# Tuning a nanobody against a cyclophilin-like fold protein

A phenylalanine on a loop marks this binding site on a cyclophilin-like fold protein from Staphylococcaceae. It shares the surface with three tyrosines and a leucine on strands, and with several polar side chains. The binder is a 123-residue nanobody. All structures and effects on binding described here are computed, and none has been measured.

Target sequence, possibly one domain of a larger protein: MSKVTFTIDSITFSANIFDNVTSQYLLEKLPLSITMHDLNNNEKYHDFNDAFPTNMQEIKHIHKGDIMLYQDSYLVIFYKSFTTTFSYTPVGTITHPDSLDVLNSISDVDITIKSLS

Starting nanobody: QVQLQESGGGLVQAGGSLRLSCAASGRTLSKFEMGWFRQAPGKEREFVTAISLSTGDTNYADSVKGRFTISRDNAKNTAYLQMNSLKPEDTAVYYCAGHYGPLSTIESNYDYWGQGTQVTVSS

Predicted starting complex, target first:
């Protein structure tokens, strides 16, 4: 797994990124500064407008801190746990997800993503 | 750039069924999500259901689960709302809505709106 950081309003979160082709496509774009929008009061998303390689899986159980790709271009960070019937490509996980409660709002957030290594 | 056209509203007796349609036209509908919101007299507009035209993923408000079914016909870029076991509290103006993005239950995520169609359920 590769390690990255997500920085939101001067707060930094560590994440482990899985070793798959989808995640490697993301890592090749780092460092990134993106705006993420709230969706469904449980996730933040960004549309890269650029198709990633995908391996969509039936997840069933989303866990707080999961990082996924939805369809082929939406990077998603979940800040709540819930069950879903949607398919996603797993990308990674936030290491200490309890601190993600600060994302529990409808506001857009600006996120900087950098490789840790 | 997207136009939404609803049809199929009307008057129906309690326990009856009705089917609404929403056709989308205009530019490319890749990654387009379509849904239904409704507004009863004196109430705020509320989410009913939505479907991804790309994936077929769906979401339903708790108040309609088991009674309403959303479906799609991608050849016609159309979403359908089958409403069964209708109750007087289902009486509302039903609005088709759409946006380019992941499936959402939140009204402010939707950028395109139809004109609304009245559904009236009599006791």
């Amino acid at each position: 797994m590769s390690k990255v950081t997500f920085t939101i309003d001067s707060i930094t979160f560590s994440a482990n990124i899985f070793d798959n082709v989808t995640s490697q496509y993301l890592l090749e774009k780092l460092p990134l500064s993106i705006t993420m929008h709230d969706l469904n009061n449980n996730e933040k998303y960004h549309d890269f407008n650029d198709a990633f390689p995908t391996n969509m899986q039936e997840i069933k159980h989303i866990h707080k801190g999961d990082i996924m790709l939805y369809q082929d271009s939406y990077l998603v960070i979940f800040y709540k746990s819930f069950t879903t019937t949607f398919s996603y490509t797993p990308v990674g996980t936030i290491t200490h997800p309890d601190s993600l409660d600060v994302l529990n709002s409808i506001s857009d957030v600006d996120i900087t993503i950098k490789s840790l290594s | 750039q997207v136009q939404l056209q609803e049809s199929g509203g009307g008057l129906v007796q309690a326990g009856g069924s009705l089917r609404l349609s929403c056709a989308a036209s205009g530019r490319t509908l890749s990654k387009f999500e379509m849904g239904w919101f409704r507004q009863a007299p004196g109430k705020e507009r509320e989410f009913v259901t939505a479907i991804s035209l790309s994936t077929g993923d769906t979401n339903y408000a708790d108040s309609v689960k088991g009674r309403f079914t959303i479906s799609r016909d991608n050849a016609k870029n159309t979403a359908y709302l089958q409403m069964n076991s209708l109750k007087p509290e289902d009486t509302a103006v039903y609005y088709c809505a759409g946006h380019y993005g992941p499936l959402s239950t939140i009204e402010s995520n939707y950028d395109y709106w139809g004109q609304g169609t009245q559904v009236t359920v009599s006791s």

Numbering runs sequentially along each chain rather than following an antibody scheme. Of the nanobody's three binding loops, CDR1 meets target Asp47 and Ser73, CDR2 meets target Tyr70, Gln71 and Phe86, and CDR3 runs past target Leu39 and Asn40 to the tyrosines. Each variant carries substitutions in the nanobody and is compared with its parent, the best design so far.

## 1. Asp57 to Phe

Replacing Asp57 with Phe in CDR2 is predicted to diminish binding. The aspartate hydrogen-bonds to target Tyr70 and rests against target Phe86. A phenyl ring cannot make that bond and needs more room, which may explain the loss, though the variant has no reliable pose to inspect.

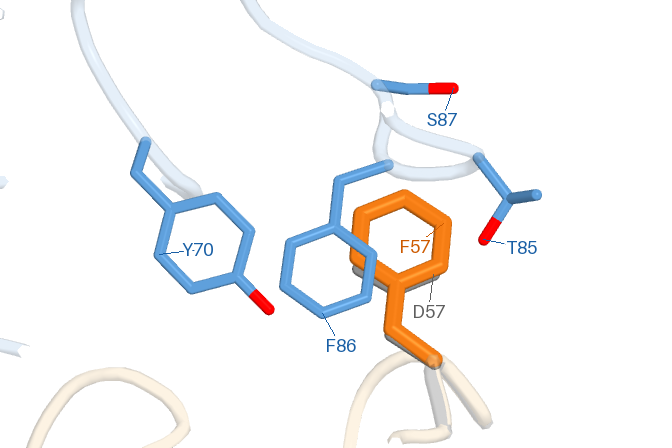
Asp57 to Phe, laid onto the parent's pose near target Tyr70 and Phe86, with the old side chain gray, the new one orange and target residues blue. Only one of the repeated predictions is pictured each time, with dashes for its possible hydrogen bonds; a bond that most other predictions lack is treated as absent in the text.

## 2. Pro102 to Trp

Predicted binding diminishes when Pro102 in CDR3 becomes Trp. The proline nestles among target Leu39, Tyr45, Tyr70 and Tyr74, where its compact ring suits the aromatic walls. The variant cannot be placed with confidence; tryptophan is plausibly too large, and it gives up proline's backbone rigidity.

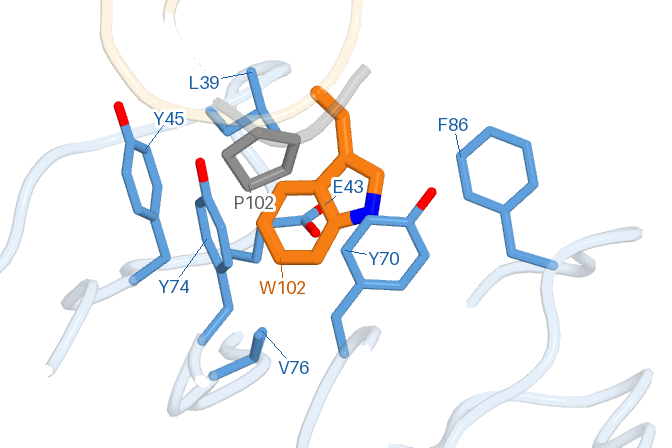
Pro102 to Trp among target Leu39, Tyr45, Tyr70 and Tyr74.

## 3. Ile106 to Pro

Changing nanobody Ile106 to Pro is also predicted to diminish binding. This CDR3 isoleucine lies against target Asn40. The variant's pose is uncertain, but proline removes a backbone NH and restricts the chain, so it could distort this stretch of the loop.

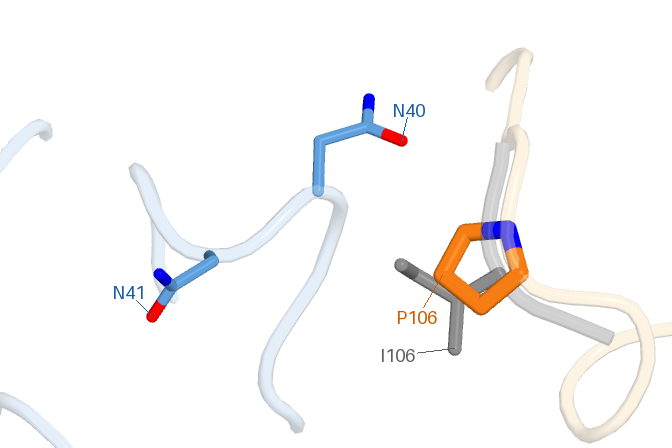
Nanobody Ile106 to Pro beside target Asn40 and Asn41.

## 4. Thr55 to Asn

Thr55 to Asn, in CDR2, is predicted to boost binding. The threonine leans on target Gln71, whereas the asparagine hydrogen-bonds to target Tyr70. Giving that tyrosine another polar partner is a likely source of the gain. This variant becomes the parent.

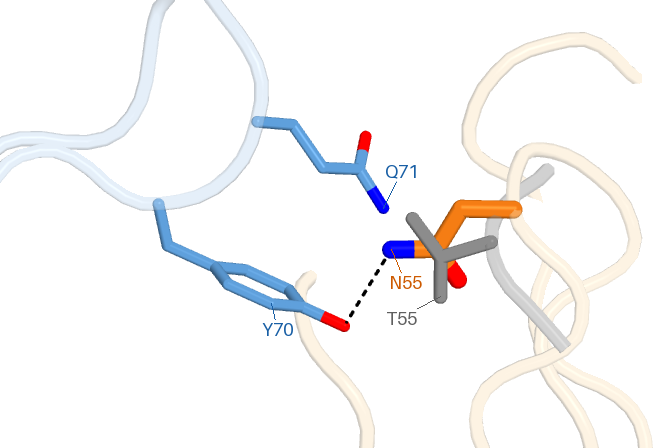
Thr55 to Asn near target Tyr70 and Gln71.

## 5. Pro102 to Ser and Asn109 to Asp

Together, Pro102 to Ser and Asn109 to Asp are predicted to diminish binding sharply, and no dependable pose emerges. Serine offers little nonpolar surface to the tyrosine pocket. Asn109, later in CDR3, touches target Leu39 and hydrogen-bonds to the backbone of target Asp38; aspartate would lose the amide donor and bring like charges together. Either change could be responsible.

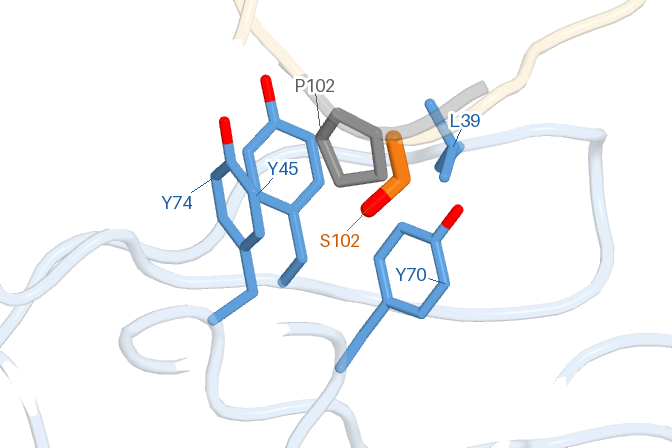
Pro102 to Ser, laid onto the parent's pose among target Leu39, Tyr45, Tyr70 and Tyr74.

## 6. Asn55 to Arg and Tyr100 to Phe

Pairing Asn55 to Arg with Tyr100 to Phe diminishes predicted binding. The long arginine lies along target Met56 and Gln71 but gives up the hydrogen bond to target Tyr70. Position 100, in CDR3, only grazes target Tyr45 with either ring. The lost bond is a plausible cause, although the substitutions are not separated.

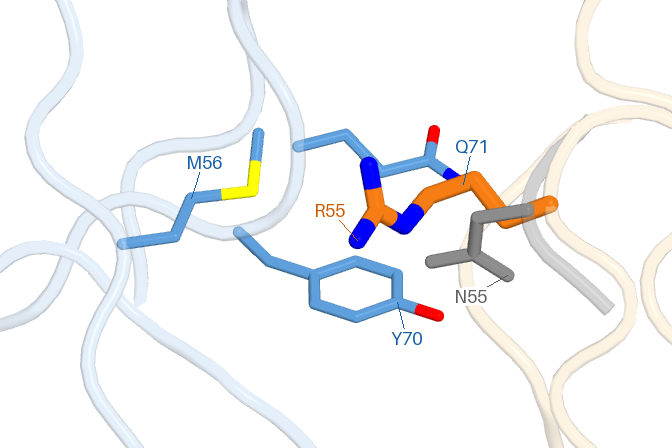
Asn55 to Arg with target Met56, Tyr70 and Gln71.

## 7. Asn59 to Ile and Tyr100 to Phe

Asn59 to Ile, combined with Tyr100 to Phe, is predicted to boost binding. In CDR2, Asn59 hardly reaches target Phe86, while isoleucine settles against the ring, a natural match of nonpolar surfaces. Phe100 remains marginal to target Tyr45. The new packing may explain the gain, but the credit belongs to the pair, and both carry forward.

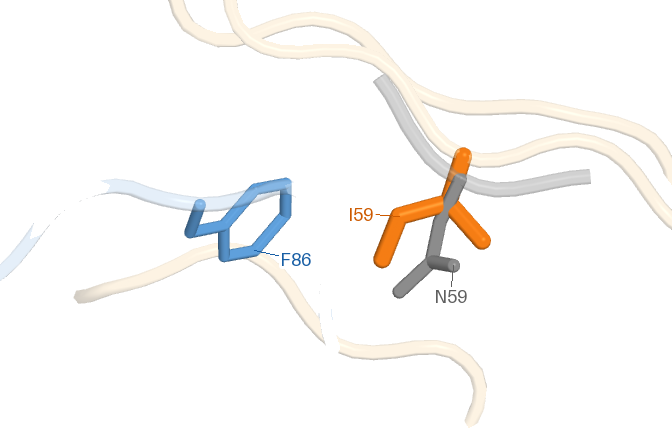
Asn59 to Ile beside target Phe86.

## 8. Ile59 to Val and Asn109 to Phe

With Ile59 to Val and Asn109 to Phe, predicted binding is greatly diminished. The pose becomes unreliable, so any explanation is tentative. Valine has less reach toward target Phe86, and phenylalanine cannot reproduce the hydrogen bonds that Asn109 makes in this parent to the backbone of target Asp38 and Asn40.

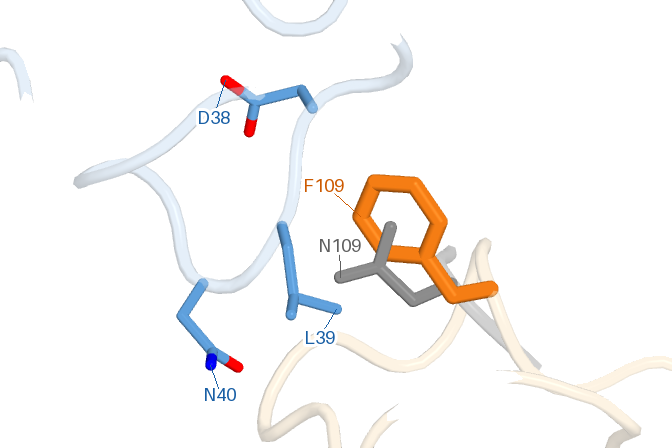
Asn109 to Phe near target Asp38, Leu39 and Asn40.

## 9. Glu33 to Ala and His99 to Phe

Glu33 to Ala in CDR1 and His99 to Phe in CDR3 jointly boost predicted binding. Glu33 skims target Gln71, and alanine makes no lasting contact. His99 brushes target Leu39, while phenylalanine brushes target Tyr45.

The larger changes occur further along CDR3. Thr105 gains a hydrogen bond to target Asn40 and nanobody Ile106 meets target Leu39, while Ser104 and Asn109 lose their bonds to Asn40 and Asn109 leaves Leu39. The benefit may therefore be indirect, through the seating of the loop. Both substitutions enter the parent.

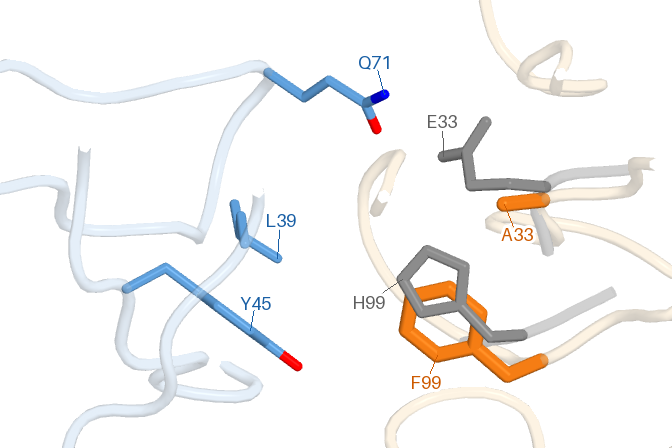
His99 to Phe and Glu33 to Ala with target Leu39, Tyr45 and Gln71.

## 10. Gly101 to Tyr

Turning Gly101 of CDR3 into Tyr is predicted to diminish binding severely. Glycine lightly touches target Tyr74, and the new ring presses on target Tyr45. Despite some gains nearby, Asn55 loses its bond to target Tyr70, Thr105 loses one to target Asn40, and nanobody Ile106 leaves target Leu39. The added bulk appears to unseat established contacts.

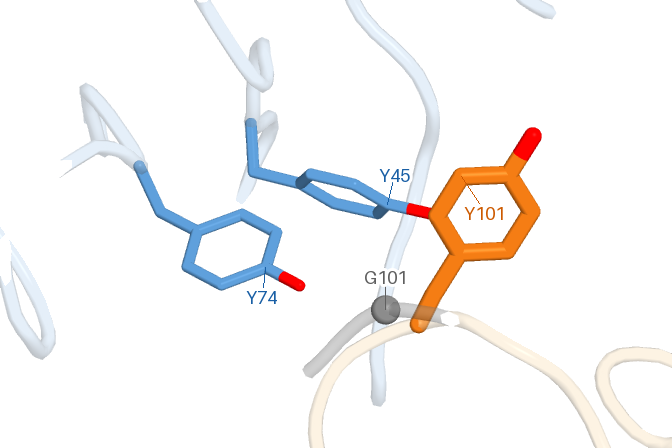
Gly101 to Tyr near target Tyr45 and Tyr74.

## 11. Phe99 to Leu

Phe99 to Leu leaves predicted binding essentially unchanged. The faint contact with target Tyr45 disappears, and other contacts are traded, with Asn55 reaching target Gln71 and nanobody Ile106 leaving target Leu39. An aromatic ring seems unnecessary here. The parent keeps Phe99.

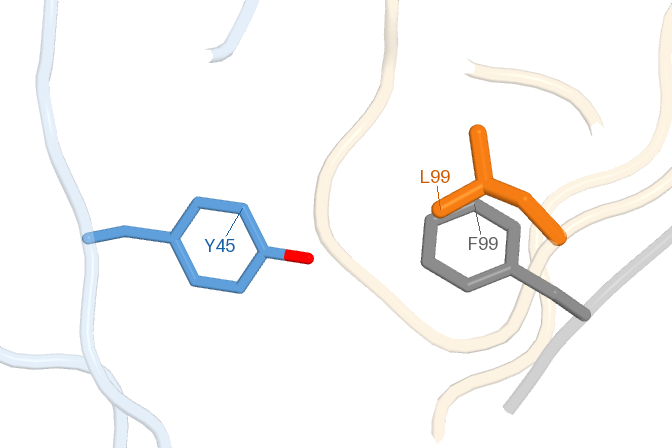
Phe99 to Leu beside target Tyr45.

## 12. Phe99 to Val and Pro102 to Tyr

Combining Phe99 to Val with Pro102 to Tyr is predicted to diminish binding greatly. Val99 has no persistent target contact. Tyr102 retains target Leu39, Tyr45 and Tyr70, loses Tyr74, reaches Val76 and Phe86, and hydrogen-bonds to target Glu43. Nanobody Ile106 leaves Leu39.

Wider contact need not mean a better fit: burying the larger ring may strain the loop. Valine's share of the loss is unknown.

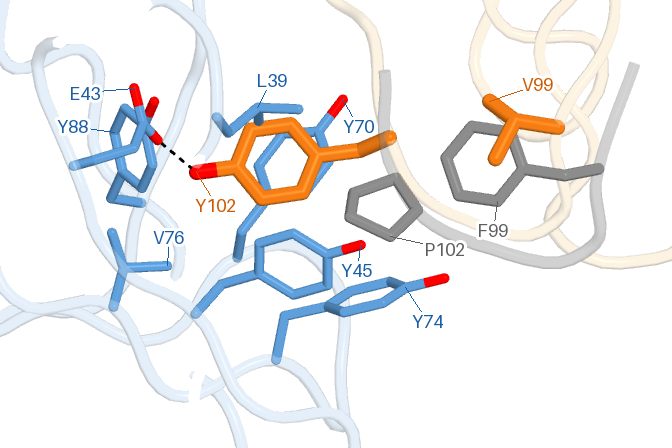
Pro102 to Tyr and Phe99 to Val with target Leu39, Glu43, Tyr45, Tyr70 and Tyr74.

## 13. Asn55 to Thr

Returning Asn55 to Thr has little effect on predicted binding. In this parent, unlike the starting design, threonine hydrogen-bonds to target Tyr70 as well as resting on target Gln71. This suggests that the bond matters more than which small polar residue supplies it. Asn55 stays.

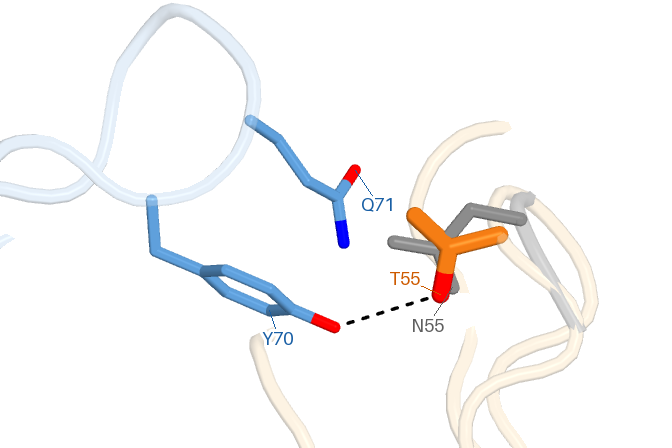
Asn55 to Thr near target Tyr70 and Gln71.

## 14. Ile59 to Leu

Predicted binding holds about level when Ile59 becomes Leu. Both side chains cover target Phe86, which seems to accept either branching pattern at this size. Elsewhere, Asn55 gains contact with target Gln71 and nanobody Ile106 loses target Leu39. The parent retains Ile59.

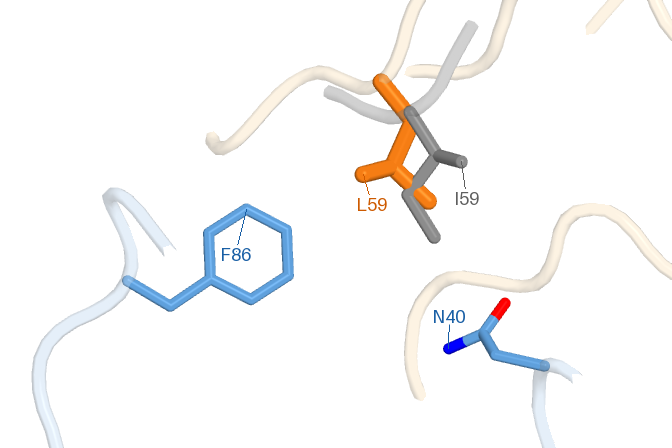
Ile59 to Leu with target Phe86 and Asn40.

## 15. Gly101 to Leu

Gly101 to Leu is predicted to diminish binding steeply. Like tyrosine, leucine replaces the light touch on target Tyr74 with packing against target Tyr45. Again Ser104 takes over a hydrogen bond to target Asn40 from Thr105, and nanobody Ile106 leaves target Leu39. Two different side chains with similar effects suggest that the loop needs glycine's small size or backbone freedom.

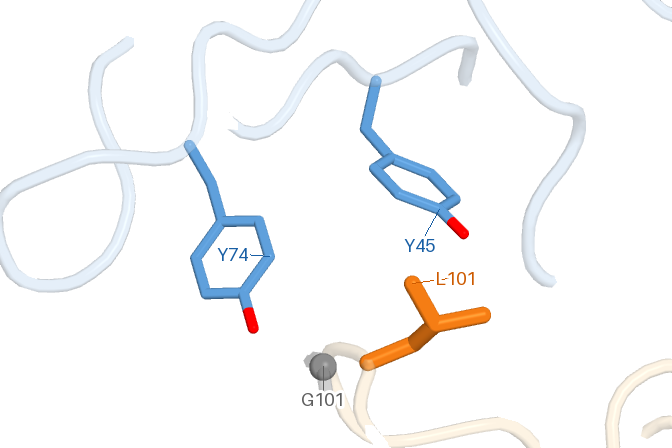
Gly101 to Leu near target Tyr45 and Tyr74.

## 16. Ser52 to Val

Substituting Val for Ser52 in CDR2 strongly diminishes predicted binding. Serine just reaches target Gln71, and valine only skims Gln71 and target Tyr70, so local contacts explain little. CDR3 contacts also shift, with Thr105 losing a bond to target Asn40 and nanobody Ile106 leaving target Leu39. The position may need a hydroxyl, or lack room for a branched side chain.

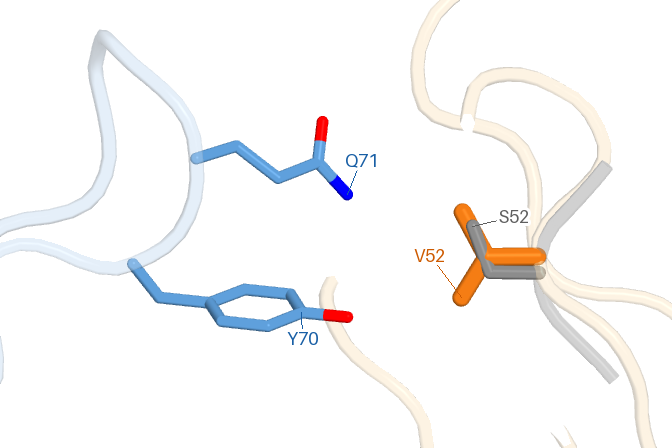
Ser52 to Val beside target Tyr70 and Gln71.

## 17. Ser54 to Val

Changing Ser54 to Val, two residues along CDR2, is predicted to boost binding. A glancing contact with target Gln71 becomes firm packing, plausibly because valine's methyl groups suit the glutamine's nonpolar stem. In CDR3, Leu103 now lies against target Tyr70 and Thr105 against target Asn40. Val54 joins the parent.

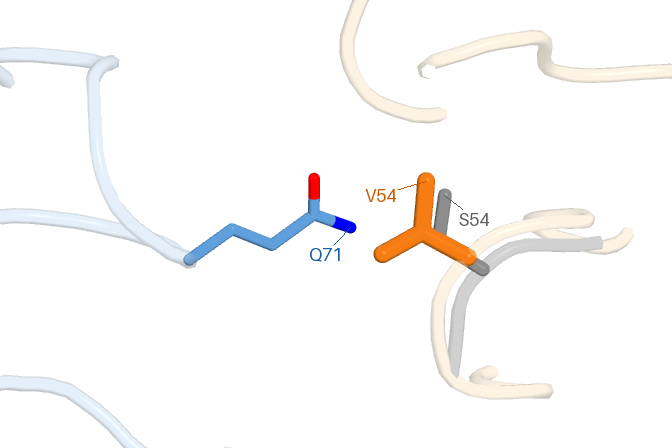
Ser54 to Val beside target Gln71.

## 18. Ile106 to Pro

In this parent, nanobody Ile106 to Pro is predicted to diminish binding drastically. The isoleucine now sits against target Leu39 and the target's own Ile106, whereas proline merely brushes target Asn40. Leu103 gains a backbone hydrogen bond to Asn40 but leaves target Tyr70, and Thr105 loses packing and a bond with Asn40. Proline seems to cost both nonpolar contact and loop shape.

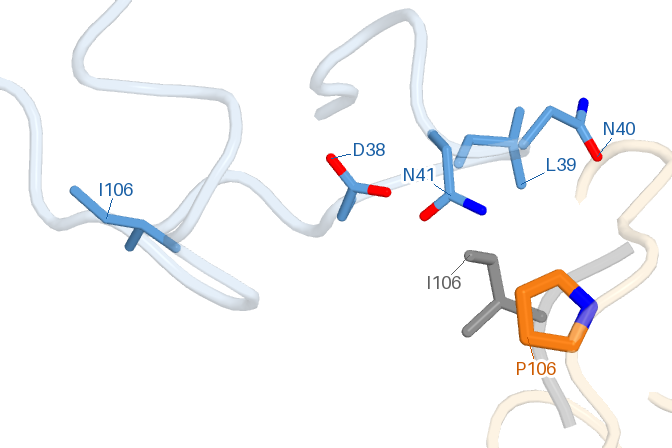
Nanobody Ile106 to Pro with target Leu39, Asn40 and Ile106.

## 19. Thr105 to Val

Thr105 to Val makes no appreciable difference to predicted binding. Valine loses the hydroxyl's bond to target Asn40 but keeps the backbone bond and the packing there. It and Ser104 gain hydrogen bonds to the backbone of target Leu39, which may compensate, while Leu103 leaves target Tyr70. The parent keeps Thr105.

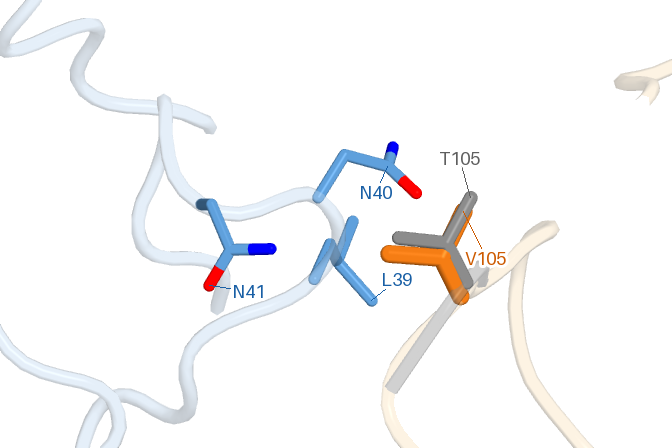
Thr105 to Val near target Leu39, Asn40 and Asn41.

## The resulting design

The best design overall is variant 17, which carries Glu33 to Ala, Ser54 to Val, Thr55 to Asn, Asn59 to Ile, His99 to Phe and Tyr100 to Phe. Its interface is modelled with confidence, and it is predicted to bind far better than the starting nanobody.

Final sequence: QVQLQESGGGLVQAGGSLRLSCAASGRTLSKFAMGWFRQAPGKEREFVTAISLVNGDTIYADSVKGRFTISRDNAKNTAYLQMNSLKPEDTAVYYCAGFFGPLSTIESNYDYWGQGTQVTVSS

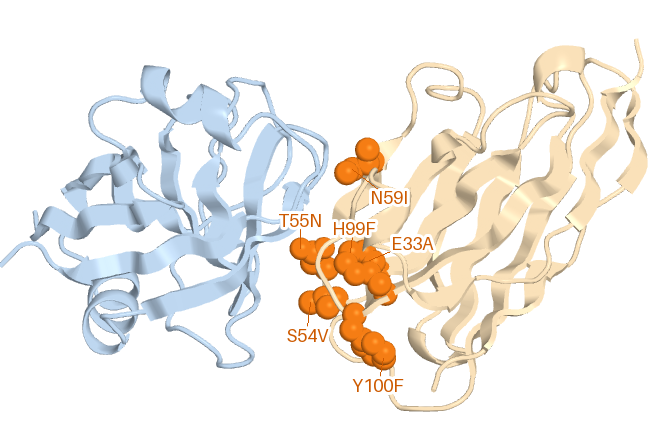
The final complex, with the target pale blue, the nanobody pale orange and side chains that differ from the start as orange spheres.

## What this target wants from a binder

In CDR3, the predictions favor a compact proline at 102 in the pocket formed by target Leu39, Tyr45, Tyr70 and Tyr74, with glycine just before it. Nonpolar Leu103 covers target Tyr70 and Phe86, and nanobody Ile106 covers target Leu39 and Ile106. Position 105 holds target Asn40 through its backbone and accepts Thr or Val, while Asn109 bonds to the backbone of target Asp38. Position 99 accepts Phe or Leu.

In CDR2, they favor polar partners for target Tyr70, namely Asp57 and Asn or Thr at 55, and Ile or Leu at 59 against target Phe86. Target Gln71 is served by a hydrogen bond from Ser52 and packing from Val54. In CDR1, Lys31 forms a salt bridge with target Asp47 and a hydrogen bond to target Ser73, though no variant tests its importance.

The predictions argue against bulk at nanobody positions 101 and 102, proline at 106, valine at 52 and phenylalanine at 57. Replacing Asn109 or placing Arg at 55 also looks unfavorable, but that evidence comes only from paired substitutions. Added nonpolar surface appears most useful where it improves a light contact while leaving the pocket and nearby hydrogen bonds intact.